Minibinder variants against a DUF1318 domain-containing protein

Target, a DUF1318 domain-containing protein: MKRLLLALAAAISLTSQPALAAPPTPSQINLDIGTPPVIAVRHSLAQRQSRLIRFFDAGIMGLDINGMVKVRDQERLSRQHLSVQQAAGKTIDQENPDRMSLIYAIAEAHGGKEAIPVVKEMMAKRWREQFKSGWWMEDEHGNWIRKP

Starting minibinder: MTLREILKIIYKQQIRETLMEIHVVKKKIQKTKDQIMESSSKKERKKLKKKLKKLKKKRKRLFARLENLFDLAA

All structures and binding outcomes here were computed, and none was measured.

Trial 1. F70I replaced the binder's Phe70 in helix 2, which lay against target Tyr104, Glu108, Gly112, Lys113 and Ile116. Predicted binding worsened sharply, and the starting design remained the incumbent. The variant could not be placed reliably on the target. A shorter, branched isoleucine probably could not cover the patch that the flat ring had spanned.

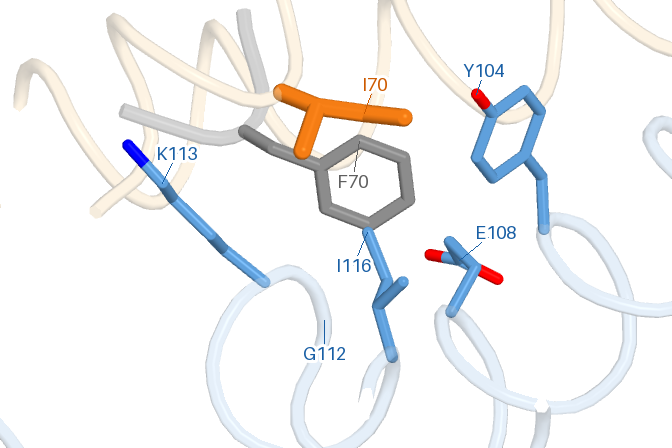
F70I, with the old side chain in gray, the new one in orange, and target Tyr104, Glu108, Gly112, Lys113 and Ile116 in blue. Each close-up shows one of several predicted models, with close polar atoms joined by dashes; a bond that most other predictions lack is treated as absent in the text.

Trial 2. I15L changed the binder's Ile15 in helix 1, which rested on target Glu108. The computed call was a large loss against the incumbent. No dependable bound arrangement emerged. Leucine matches isoleucine in size and is similarly nonpolar, so the position of the branch may have mattered.

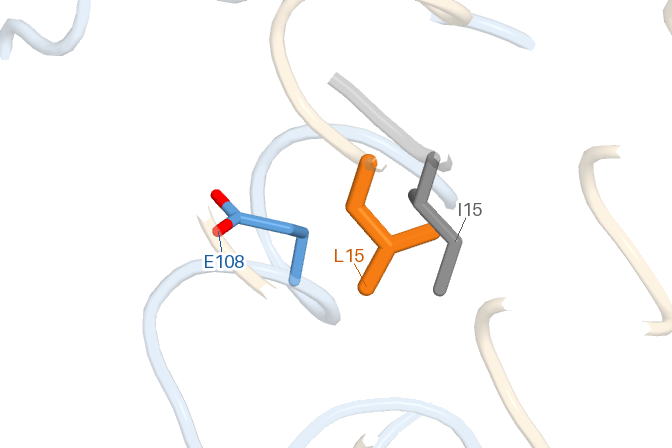
I15L beside target Glu108.

Trial 3. K33Y and F63P came together. Binder Lys33 in helix 1 had touched target Lys90 and formed a salt bridge with Asp93, while binder Phe63 in helix 2 had covered target Pro97 and Tyr104. Binding was predicted to be better, and this variant became the incumbent. Tyr33 only grazed target Lys90, and Pro63 made no lasting contact. Binder Lys12 gained a hydrogen bond to the backbone of target Glu108, but other polar contacts lapsed. The contacts did not explain the gain, and this trial could not separate the swaps.

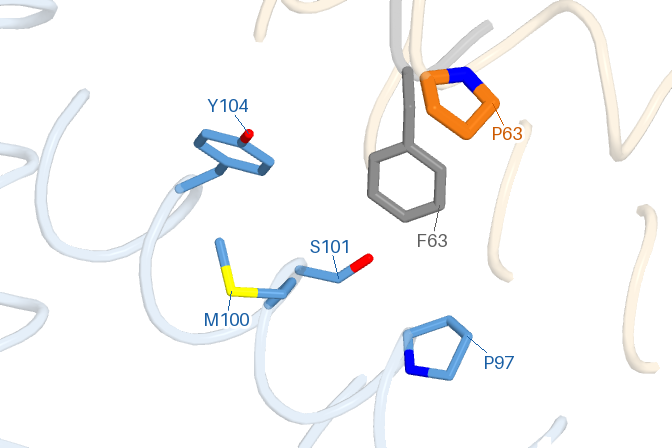
F63P near target Pro97, Met100, Ser101 and Tyr104.

Trial 4. K12Y and M20G both altered binder helix 1. Lys12 had held target Glu108 by a salt bridge and a hydrogen bond to its backbone, and Met20 had leaned on target Pro37 and Ala40. Incorporating both greatly reduced predicted affinity, so neither was kept. The variant had no trustworthy placement. Lost charge pairing, lost packing or glycine's tendency to loosen a helix could each have contributed.

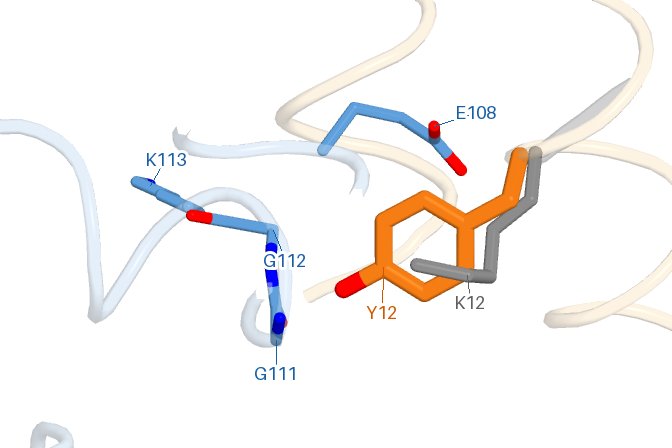
K12Y with target Glu108, Gly111, Gly112 and Lys113.

Trial 5. K26N replaced the binder's Lys26 in helix 1, a salt-bridge partner of target Asp98. Modelled binding improved greatly, giving a new incumbent. Asn26 hydrogen-bonded to target Asp98 and to the side chain and backbone of Gln94. Binder Tyr33 settled against target Lys90 and bonded to Asp93, while binder Lys12 let go of target Glu108. The benefit may have come less from the new bonds than from removing a long, positive side chain near target Arg48.

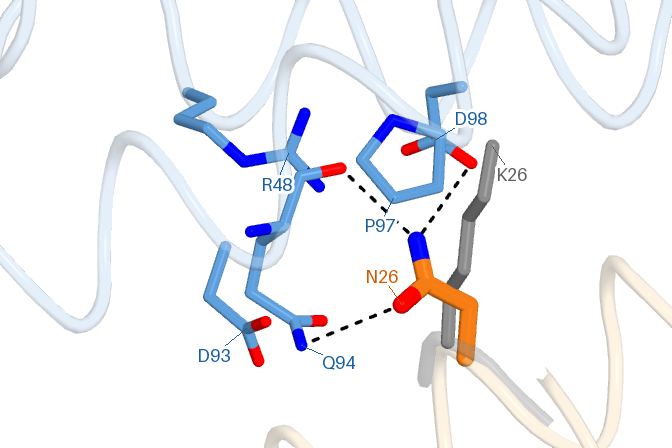
K26N among target Arg48, Asp93, Gln94, Pro97 and Asp98.

Trial 6. I15K put a positive charge where binder Ile15 had packed against target Glu108. The computed call was a large loss, and the incumbent stood. Lys15 still touched target Glu108 but formed no salt bridge. Binder Phe70 lost contact with target Tyr104, and binder Asn26 lost its bonds to target Gln94. A flexible lysine probably seated the helix less well than compact isoleucine.

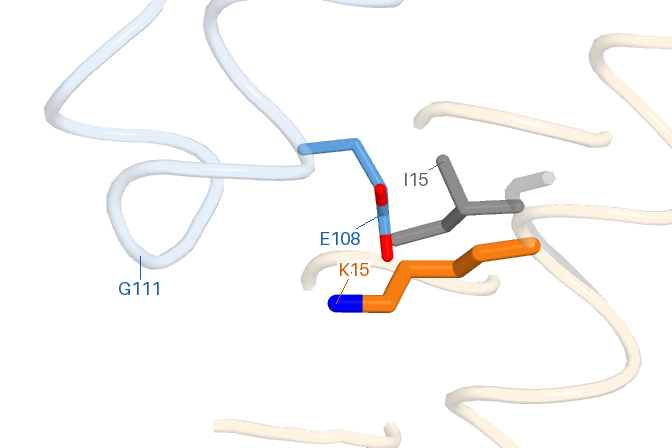
I15K beside target Glu108 and Gly111.

Trial 7. I15M exchanged the same isoleucine, resting on target Glu108, for an unbranched nonpolar residue. Binding was expected to be far poorer than the incumbent's. Met15 kept the contact, while binder Asn26 again lost its bonds to target Gln94. Taken with leucine and lysine, this suggested that the site needed isoleucine's shape, branched close to the backbone.

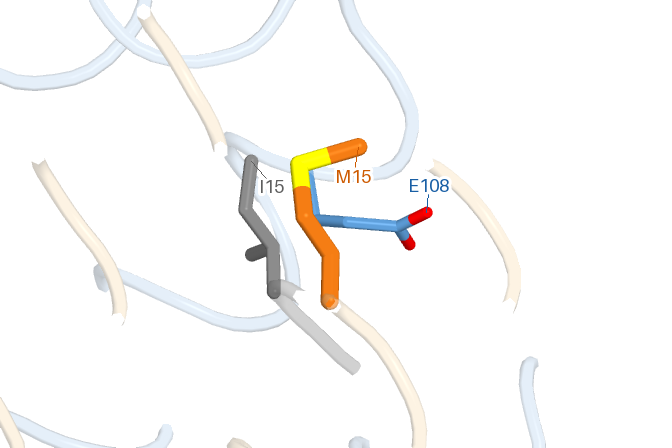
I15M beside target Glu108.

Trial 8. P63F returned phenylalanine to binder helix 2, where Pro63 had no stable contact with the target. Incorporating it boosted predicted affinity, and it joined K26N and K33Y in the incumbent. The ring lay on target Pro97 and Tyr104, and binder Lys12 regained its hold on target Glu108. Restored packing and a more regular helix probably both helped. This pointed to K33Y as the useful swap in trial 3, although it was never tried alone.

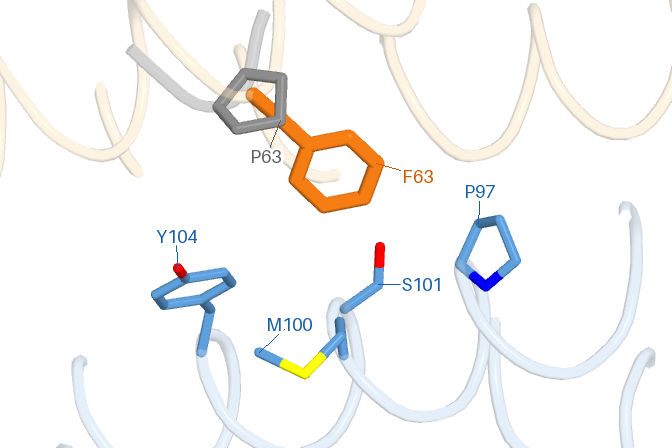
P63F near target Pro97, Met100, Ser101 and Tyr104.

Trial 9. R4F and E67I replaced binder Arg4 in helix 1, which brushed target Pro18 and Ala19, and binder Glu67 in helix 2, which hydrogen-bonded to target Tyr104. Predicted binding held, and the incumbent stayed. Phe4 found no steady partner, while Ile67 packed against target Tyr104. Nonpolar contact may have compensated for the missing hydrogen bond.

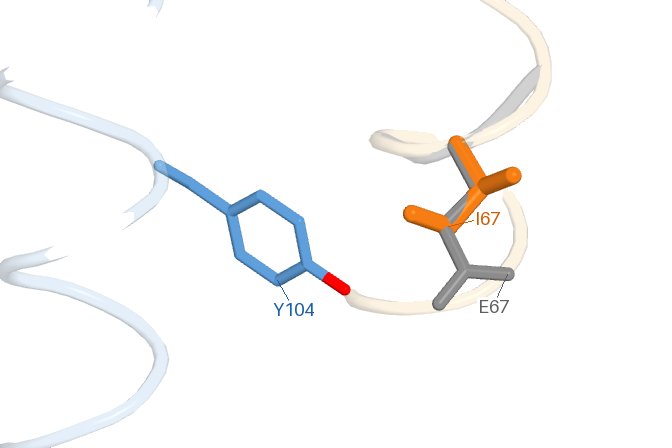
E67I beside target Tyr104.

Trial 10. N26Q lengthened the binder's Asn26, which bonded to target Gln94 and Asp98. The computed call was essentially no change, so asparagine was retained. Gln26 made the same hydrogen bonds, suggesting that there was room for a longer neutral amide.

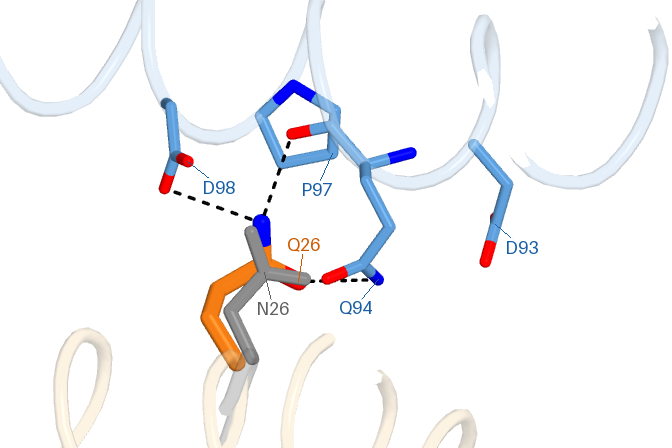
N26Q among target Asp93, Gln94, Pro97 and Asp98.

Trial 11. I22H changed binder Ile22 in helix 1, which only skimmed target Ser101. Binding was predicted to be comparable, and the swap was not kept. His22 packed against target Pro97 as binder Phe63 lost that contact, possibly an even trade.

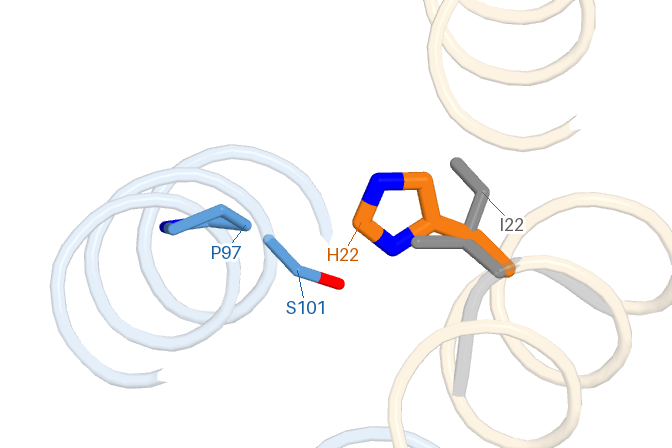
I22H near target Pro97 and Ser101.

Trial 12. F63D put a small acid in place of the binder ring covering target Pro97 and Tyr104. Incorporating it reduced predicted affinity, leaving the incumbent in place. Asp63 made no persistent contact, and binder Asn26 and Met37 lost contacts with target Gln94 and Gln86, respectively. Like proline, aspartate probably left a largely nonpolar patch uncovered.

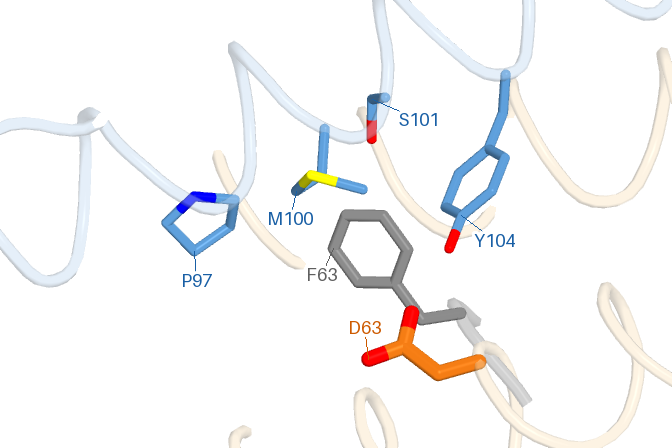
F63D near target Pro97, Met100, Ser101 and Tyr104.

Trial 13. D34L removed the charge of binder Asp34 in helix 1, which paired with target Lys90. Modelled binding held, and the incumbent was unchanged. Leu34 had no consistent contact with the target, so the salt bridge probably contributed little, as is common for charge pairs exposed to water.

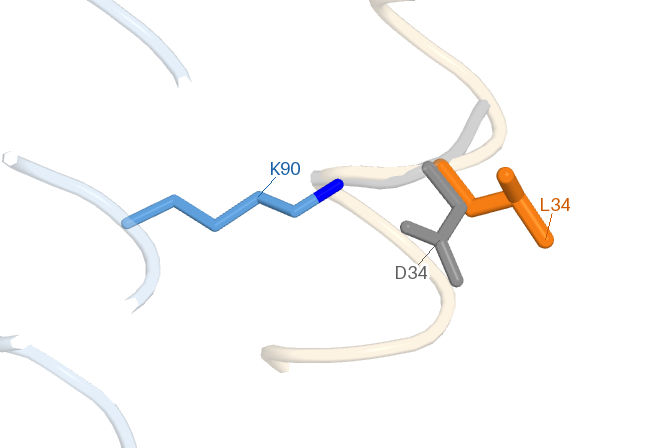
D34L beside target Lys90.

Trial 14. H23K and D71E changed binder His23 in helix 1, which touched target Ala40, and binder Asp71 in helix 2, which packed and formed a salt bridge with target Lys113. The computed call was about level, and neither swap was carried forward. Lys23 and Glu71 preserved those contacts, which probably explained the tolerance.

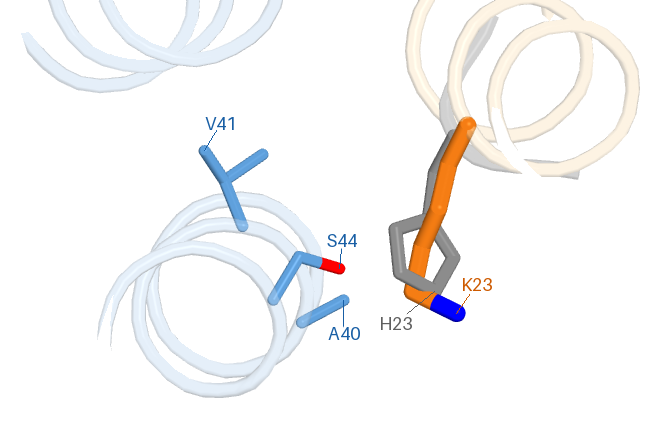
H23K near target Ala40, Val41 and Ser44.

Trial 15. N26S shortened the binder side chain that hydrogen-bonded to target Gln94 and Asp98. Binding was expected to be comparable, and the incumbent stayed. Ser26 scarcely reached target Asp98 and made none of those bonds. Since serine, asparagine and glutamine fared alike, the gain in trial 5 most likely came from removing lysine.

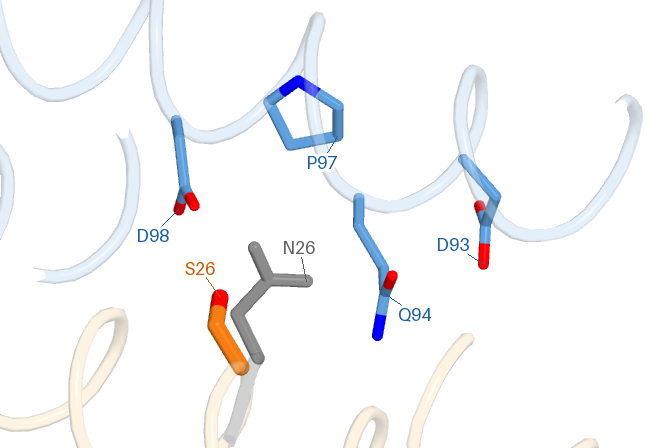
N26S among target Asp93, Gln94, Pro97 and Asp98.

Trial 16. I29V and L66V trimmed binder Ile29 in helix 1, which lightly touched target Asp93 and Gln94, and binder Leu66 in helix 2, which rested on target Tyr104. Incorporating both did not appreciably alter predicted affinity, and they were set aside. Val29 still grazed target Asp93 and Val66 still met target Tyr104, so the smaller side chains apparently sufficed.

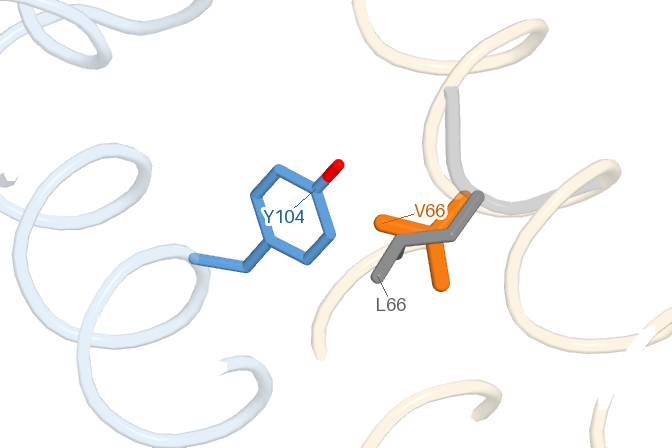
L66V beside target Tyr104.

The best design overall was the incumbent from trial 8. It differed from the start by K26N and K33Y and was predicted to bind far better, with a confidently modelled interface.

Final sequence: MTLREILKIIYKQQIRETLMEIHVVNKKIQKTYDQIMESSSKKERKKLKKKLKKLKKKRKRLFARLENLFDLAA

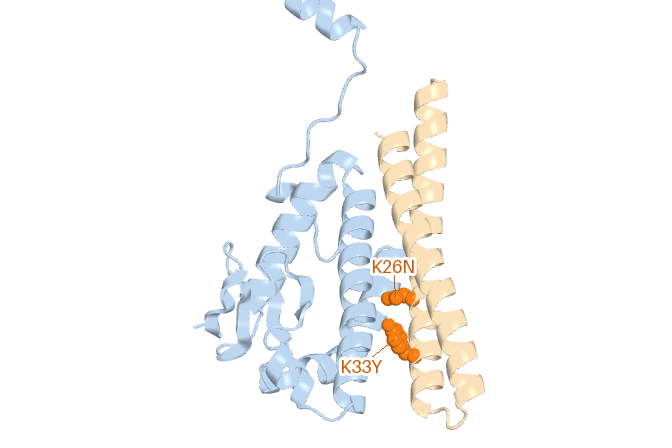
The final complex, with the target in pale blue, the binder in pale orange, and the K26N and K33Y side chains as orange spheres.

The predictions favored a binder with isoleucine at position 15 against target Glu108, and phenylalanines at 63 and 70 around target Tyr104. At binder position 26 they favored a neutral polar residue, with asparagine, glutamine and serine about equal. Binder Tyr33, against target Lys90 and Asp93, probably helped. Binder Arg16, Leu19, Lys56 and Arg59 also lined the interface but were never varied, while positions 4, 22, 23, 29, 34, 66, 67 and 71 tolerated the swaps tried. The binder choices to avoid, by these predictions, were leucine, methionine or lysine at 15, lysine at 26, proline or aspartate at 63, isoleucine at 70, and K12Y combined with M20G.